# A minibinder on the helical face of DicA

A tryptophan, set beside two tyrosines on one helix, was the most distinctive residue of this site on the transcriptional repressor DicA. The next helix offered a stretch of leucines and isoleucine, edged by positive charges.

Target sequence: MAIVKNNNPNSEFGQCLSELLKSSNVSQRELAHKIGITEAAISRYINSNRTPNGKIIGSIANALHVSTDYLIYGHDDNTADTDYWKIYHWIKKNAYQLSFEQKRELILLLLTEENGK

Starting binder, 76 residues: NDEEAEESFFSPRELAIIRALLENILRDYRRTGELTPESMRAFREEMLAKLRGQRPGRRAFLRIFERVEREELAAQ

In silico complex, binder last:
Amino acid sequence: MAIVKNNNPNSEFGQCLSELLKSSNVSQRELAHKIGITEAAISRYINSNRTPNGKIIGSIANALHVSTDYLIYGHDDNTADTDYWKIYHWIKKNAYQLSFEQKRELILLLLTEENGK
Amino acid sequence: NDEEAEESFFSPRELAIIRALLENILRDYRRTGELTPESMRAFREEMLAKLRGQRPGRRAFLRIFERVEREELAAQ
Repeated sequence: MAIVKNNNPNSEFGQCLSELLKSSNVSQRELAHKIGITEAAISRYINSNRTPNGKIIGSIANALHVSTDYLIYGHDDNTADTDYWKIYHWIKKNAYQLSFEQKRELILLLLTEENGK
Repeated sequence: NDEEAEESFFSPRELAIIRALLENILRDYRRTGELTPESMRAFREEMLAKLRGQRPGRRAFLRIFERVEREELAAQ
């Protein structure tokens, strides 16, 4: 029985995680394998109001390439980590708009000692 | 130990961006029918030449490239 409408205007962890898995095309099984926990645990985090501890949250965020803030709150603050994840997701979504040469140049930029520091 | 030095030099997040770009490039090769040993060799050699003098960058590139190449070939 549907009992409680979302009293919390921020996204619940489970709802955010479910949406991220869909948009990332990652199954619950794949995520569980990537971070070393059971699929049952992932299903529980998605289907209940149970939030994992910070270590698990960090592992999920890294595996799905989002900030922990995005995973918890459904949005990022303006921080260096937030800017990084915006860039990462822009690349995943829009890299087809870049030429081969542009993509190569970005990789070279990131791999040089001047920029890798 | 080169693996430990490699892990220290680049952050996991930087490596994720590099991997995403390489995945996109190789998928473009696959879509055009040009994901071949010859083209991959040429691409690898060009990148290594541009990374001359960048030992940590060359090692990181090779590890990521080999992994992405293997995955994209398996997806064909």

Binder helix 2 ran past the target's aromatic patch of Y84, W85 and Y88, while binder helix 3 met target R104, I107, L108 and L111. Each step made one or more substitutions in the template, the best binder up to that point. Structures and outcomes alike were computed rather than measured, so every effect on binding is a prediction.

## Helix 2 and the target's tail

Step 1, F9Q + R13A + D28Y, was far inferior by the score. Binder R13 had rested against target Y84 and W85, binder D28 had formed a salt bridge with target K103, and binder F9 had grazed the target's tail. The variant could not be placed reliably on the target, and no single substitution could be blamed.

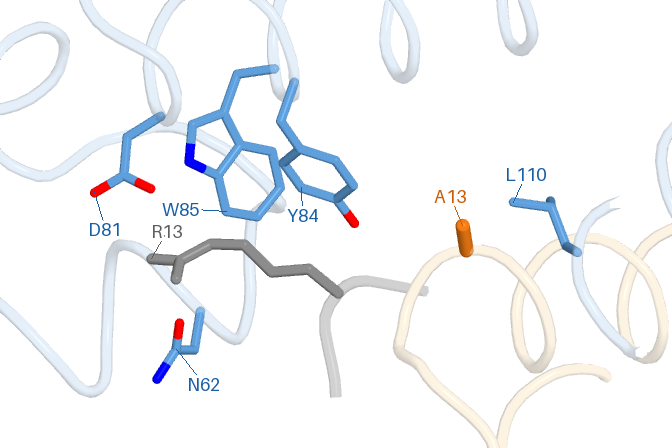
R13A near target D81, Y84 and W85, with the old side chain gray, the new one orange and target residues blue. The close-ups each come from a single predicted structure, whose polar contacts are dashed; the text counts only contacts that most of the models share.

In step 2, A16T + A20W + D28E came out level with the template, which was kept. The tryptophan lay against target K92, but the threonine only brushed target Y88, and the binder lost its salt bridges to target K92 and K103. Added packing may have offset these losses.

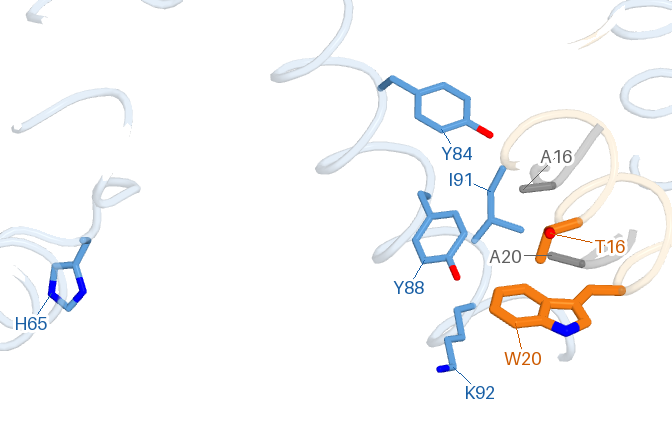
A20W and A16T beside target Y88, I91 and K92.

Step 3 introduced E14R, which was superior by the score and entered the template. The glutamate had scarcely reached target Y84 and N115. Arginine lay along target L110 and E113 and donated a hydrogen bond to the L110 backbone. A long, positive side chain probably suited this acidic helix end, where backbone carbonyls tend to lack partners.

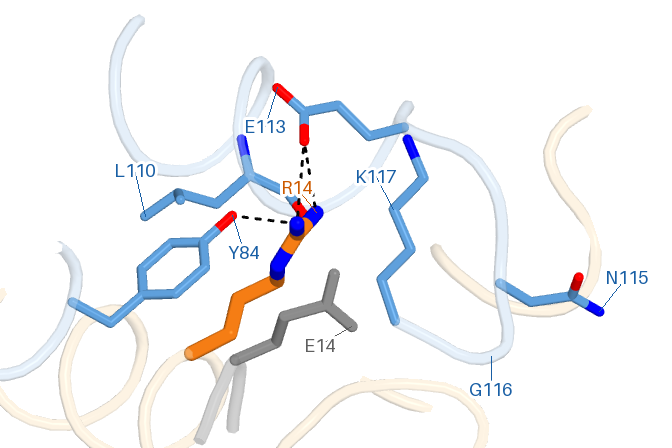
E14R with target Y84, L110, E113 and N115.

R14F, in step 4, proved inferior and was dropped. Phenylalanine still touched target L110, but the hydrogen bond and the contact with target E113 disappeared, and the binder shifted. Hydrophobic bulk alone apparently could not replace the arginine.

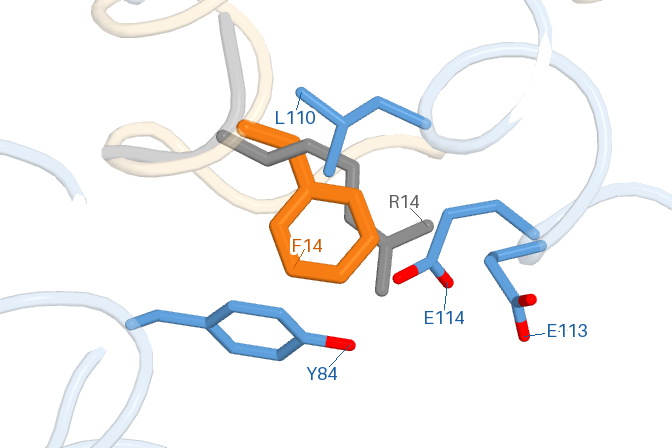
R14F beside target Y84, L110 and E113.

Step 5, F9Y, made no appreciable difference to the score and was not retained. Phenylalanine had skimmed target N115 and G116, whereas tyrosine settled against target E113. This peripheral contact seemed to be worth little.

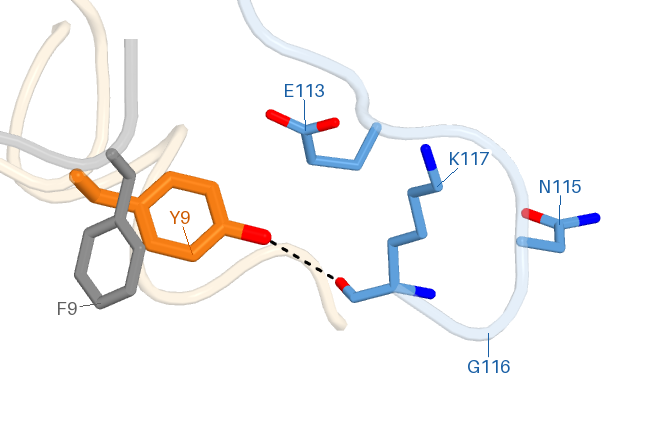
F9Y near target E113, N115, G116 and K117.

With R14A + A16L + I25V, step 6 was inferior to the template. Alanine touched target E114 but gave up the hydrogen bond to target L110. Leucine reached target W85 as well as Y88, valine kept the contacts with target F100 and K103, and the binder moved. Losing the arginine was a plausible cause, as in step 4, though its share was not isolated.

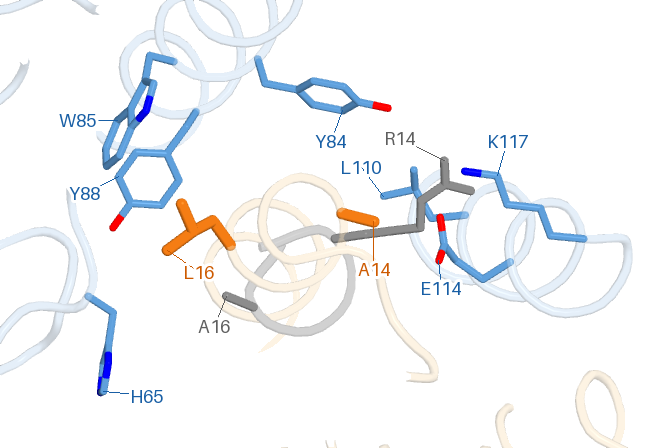
R14A and A16L with target W85, Y88, L110 and E114.

## The leucine patch and its rim

Step 7 tested K50T, and the score rated it inferior. Lysine had leaned on target L108, while threonine met target T112 instead. Binder L51 also parted from target L108, and binder I18 from target L111. The lysine's long hydrocarbon stem may have supported packing that a short, branched residue could not.

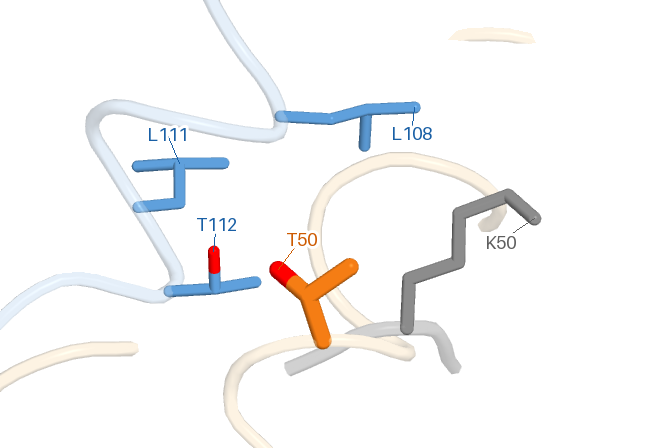
K50T beside target L108, L111 and T112.

The combination R13K + I18F + F43Q in step 8 was far inferior. In the template, binder R13 had contacted target D81 and Y84, binder I18 had covered target L110 and L111, and binder F43 had met target F100. No dependable complex emerged for the variant. Crowding at position 18 or lost hydrophobic packing at 43 could have contributed, but the effects were inseparable.

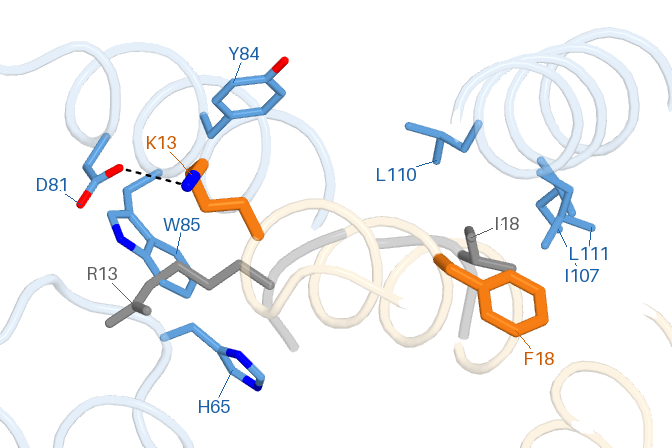
R13K and I18F with target D81, Y84, L110 and L111.

Step 9 made the single substitution L51R, which was far inferior by the score. The leucine had nestled against target L108 and L111, and with arginine the binder's placement became uncertain. The likely cause was the cost of putting a charge among nonpolar side chains.

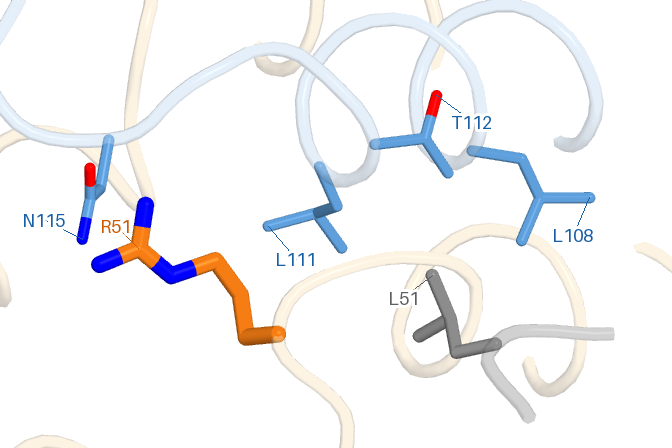
L51R near target L108, L111 and T112.

Q54E left the score essentially unchanged in step 10, so the template stood. Both glutamine and glutamate in this binder loop rested on target T112, suggesting that the rim tolerated a negative charge.

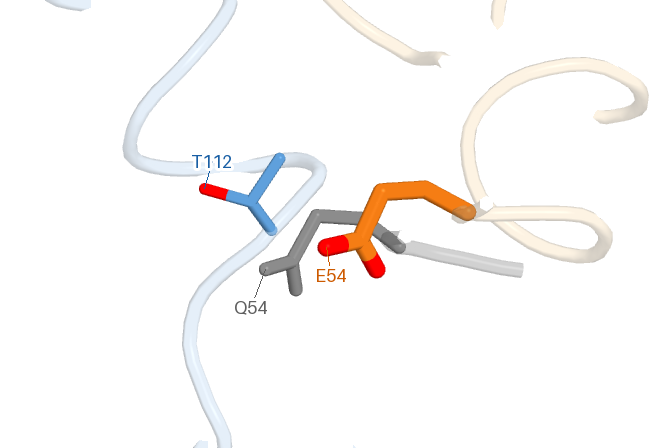
Q54E beside target T112.

In step 11, P56A gave an inferior design. Neither residue, in binder helix 4, made lasting contact with the target, so direct contacts did not explain the result. Packing was rearranged around target L108, L111 and T112, perhaps because the rigid proline had helped set the binder's local shape.

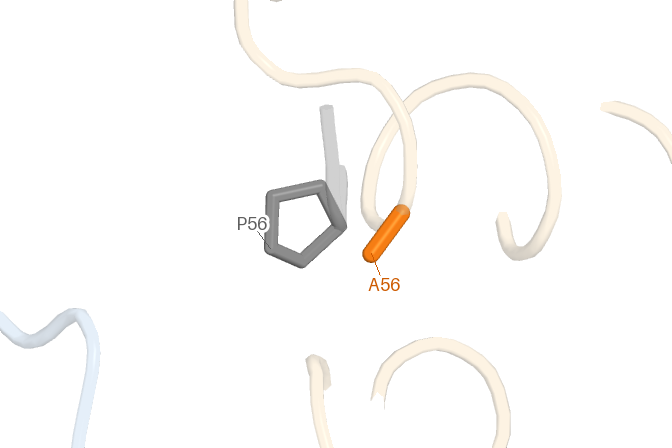
P56A in the binder, with no target residue close enough to be drawn.

Step 12, Q54R, was on a par with the template and was not adopted. Arginine touched target T112 just as glutamine had. Taken with step 10, this implied that charge of either sign mattered little at binder position 54.

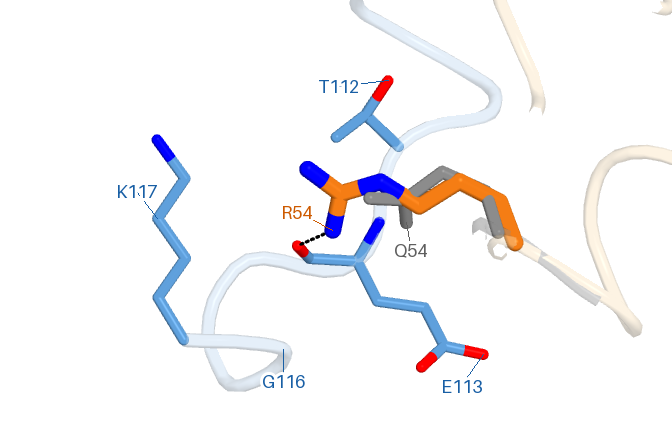
Q54R with target T112, E113, G116 and K117.

F10M + L21M + L51M followed in step 13 and was inferior by the score. Binder M21 kept the leucine's contacts with target I91, K103, L106 and I107, and binder M51 still met target L108 and L111. Binder M10, however, only grazed target L111, where phenylalanine had sat snugly, and binder A16 left target Y88. Looser packing or methionine's greater flexibility may have been responsible.

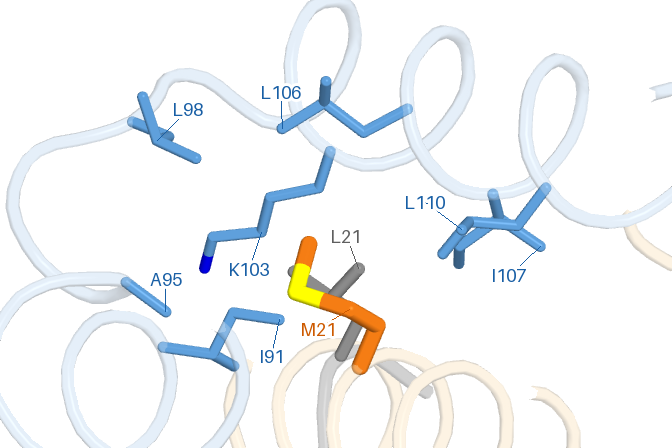
L21M among target I91, K103, L106 and I107.

For L22M in step 14, the score was about even, and leucine stayed. Either side chain lay against target I107 from binder helix 2, so this position appeared to accept a different nonpolar residue of similar size.

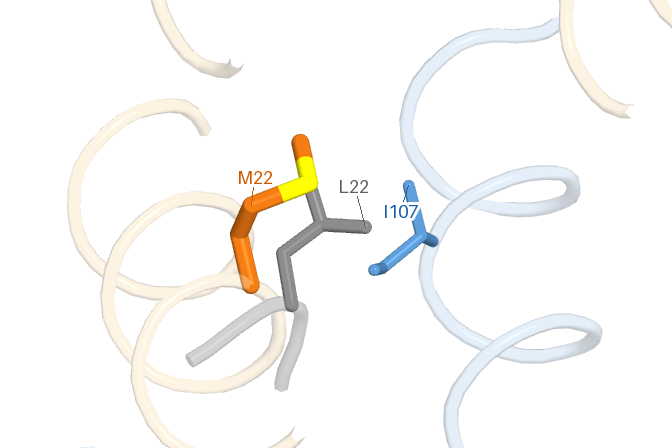
L22M beside target I107.

## The aromatic patch and the neighboring helix

Step 15, R13G, was superior by the score and joined E14R in the template. Arginine had pressed against target D81 and Y84, while glycine hardly touched target Y84 and W85. Nearby, binder R14 gained a hydrogen bond to the backbone of target N115, and binder F9 reached target G116. Removing the side chain may have let this end of helix 2 settle toward the target's tail. Alanine and lysine had been tried here only in combinations, so their own effects remained unknown.

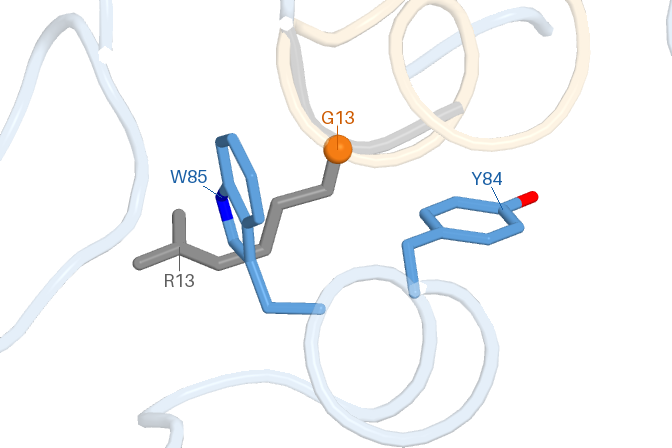
R13G next to target Y84 and W85.

Step 16 combined A16V + G57L + R67Y, with a far inferior result. Valine kept alanine's contact with target Y88 but not W85, leucine merely brushed target L111 and T112, and tyrosine lost the arginine's hydrogen bond to target N25. The bond from binder R14 to target N115 also vanished. Any of these changes could have contributed.

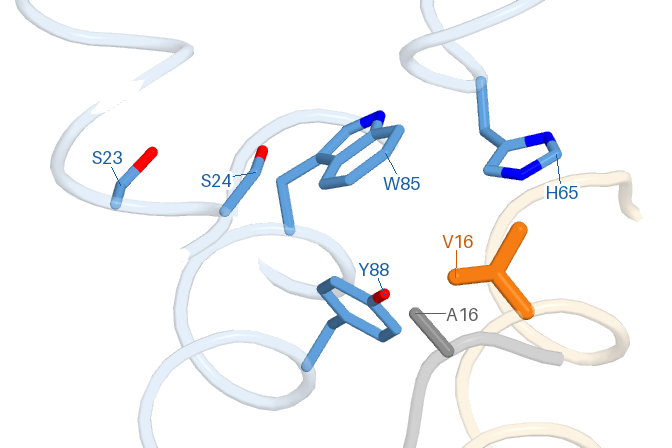
A16V with target S23, H65, W85 and Y88.

A16Y, in step 17, scored as inferior. Tyrosine contacted target W85 and Y88, as alanine had, but binder R14 again lost its hydrogen bond to target N115. The larger ring probably disturbed the seating of helix 2, and a new contact between binder A20 and target K92 did not compensate.

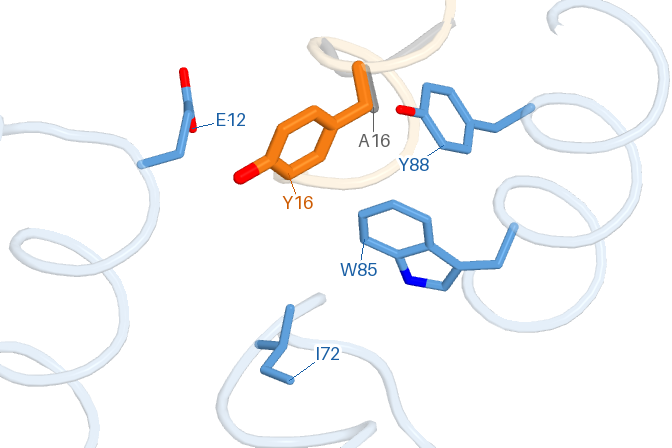
A16Y beside target W85 and Y88.

Step 18 brought I18V + E46W + Q54Y, which was superior by the score and became the template. Valine preserved the contacts with target L110 and L111, and tyrosine stayed on target T112. At binder position 46, a salt bridge with target R104 gave way to tryptophan packing against target R104 and L108, while binder F61 lost touch with target L111. An indole ring can lie favorably against both arginine and leucine, but no variant separated its effect from those of the other substitutions.

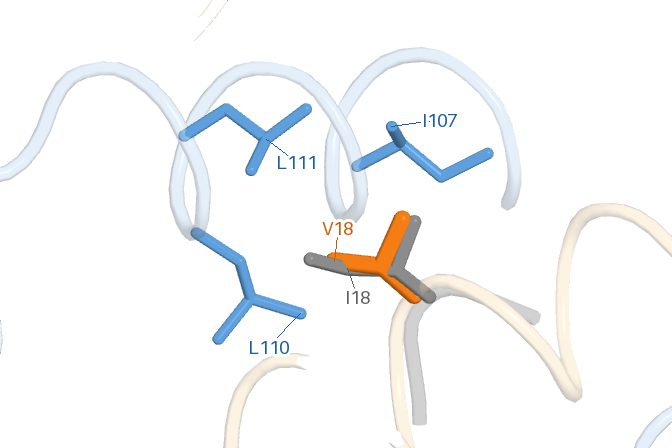
I18V with target I107, L110 and L111.

## The interface as a whole

The best design carried R13G + E14R + I18V + E46W + Q54Y. It was far superior to the start by the score, and its interface was predicted with confidence.

Final binder: NDEEAEESFFSPGRLAIVRALLENILRDYRRTGELTPESMRAFREWMLAKLRGYRPGRRAFLRIFERVEREELAAQ

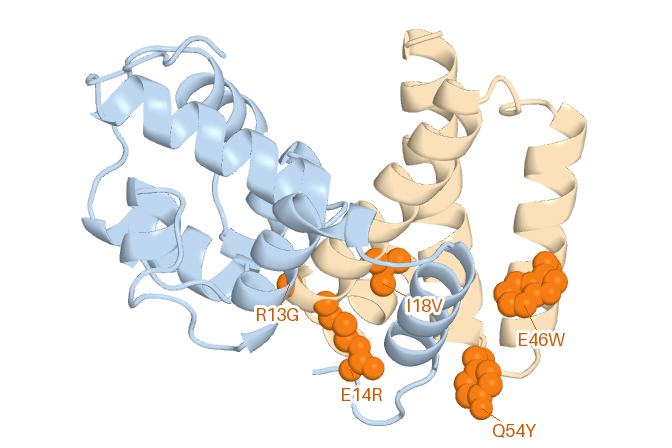
The final complex, with the target pale blue, the binder pale orange and side chains that differ from the start as orange spheres.

The predictions favored a nonpolar center, with binder F10, I17, V18, L21, L22, M47 and L51 covering the target surface from Y88 and I91 to L110 and L111. Polar contacts bordered it: binder E23 paired with target K92, binder N24 and D28 with target K103, and binder R67 with target N25.

At the start of binder helix 2, they favored glycine at 13, a small alanine at 16 facing target W85 and Y88, and arginine at 14 to donate hydrogen bonds to the target backbone. Further along the binder, lysine was preferred to threonine at 50, and proline to alanine at 56. Binder V18, W46 and Y54 were supported only as a set, and position 54 tolerated either charge.

The changes to avoid, for predicted binding, were a charge at binder position 51, loss of the arginine at 14 and a bulky ring at 16, along with the joint replacement of binder F10, L21 and L51 by methionine.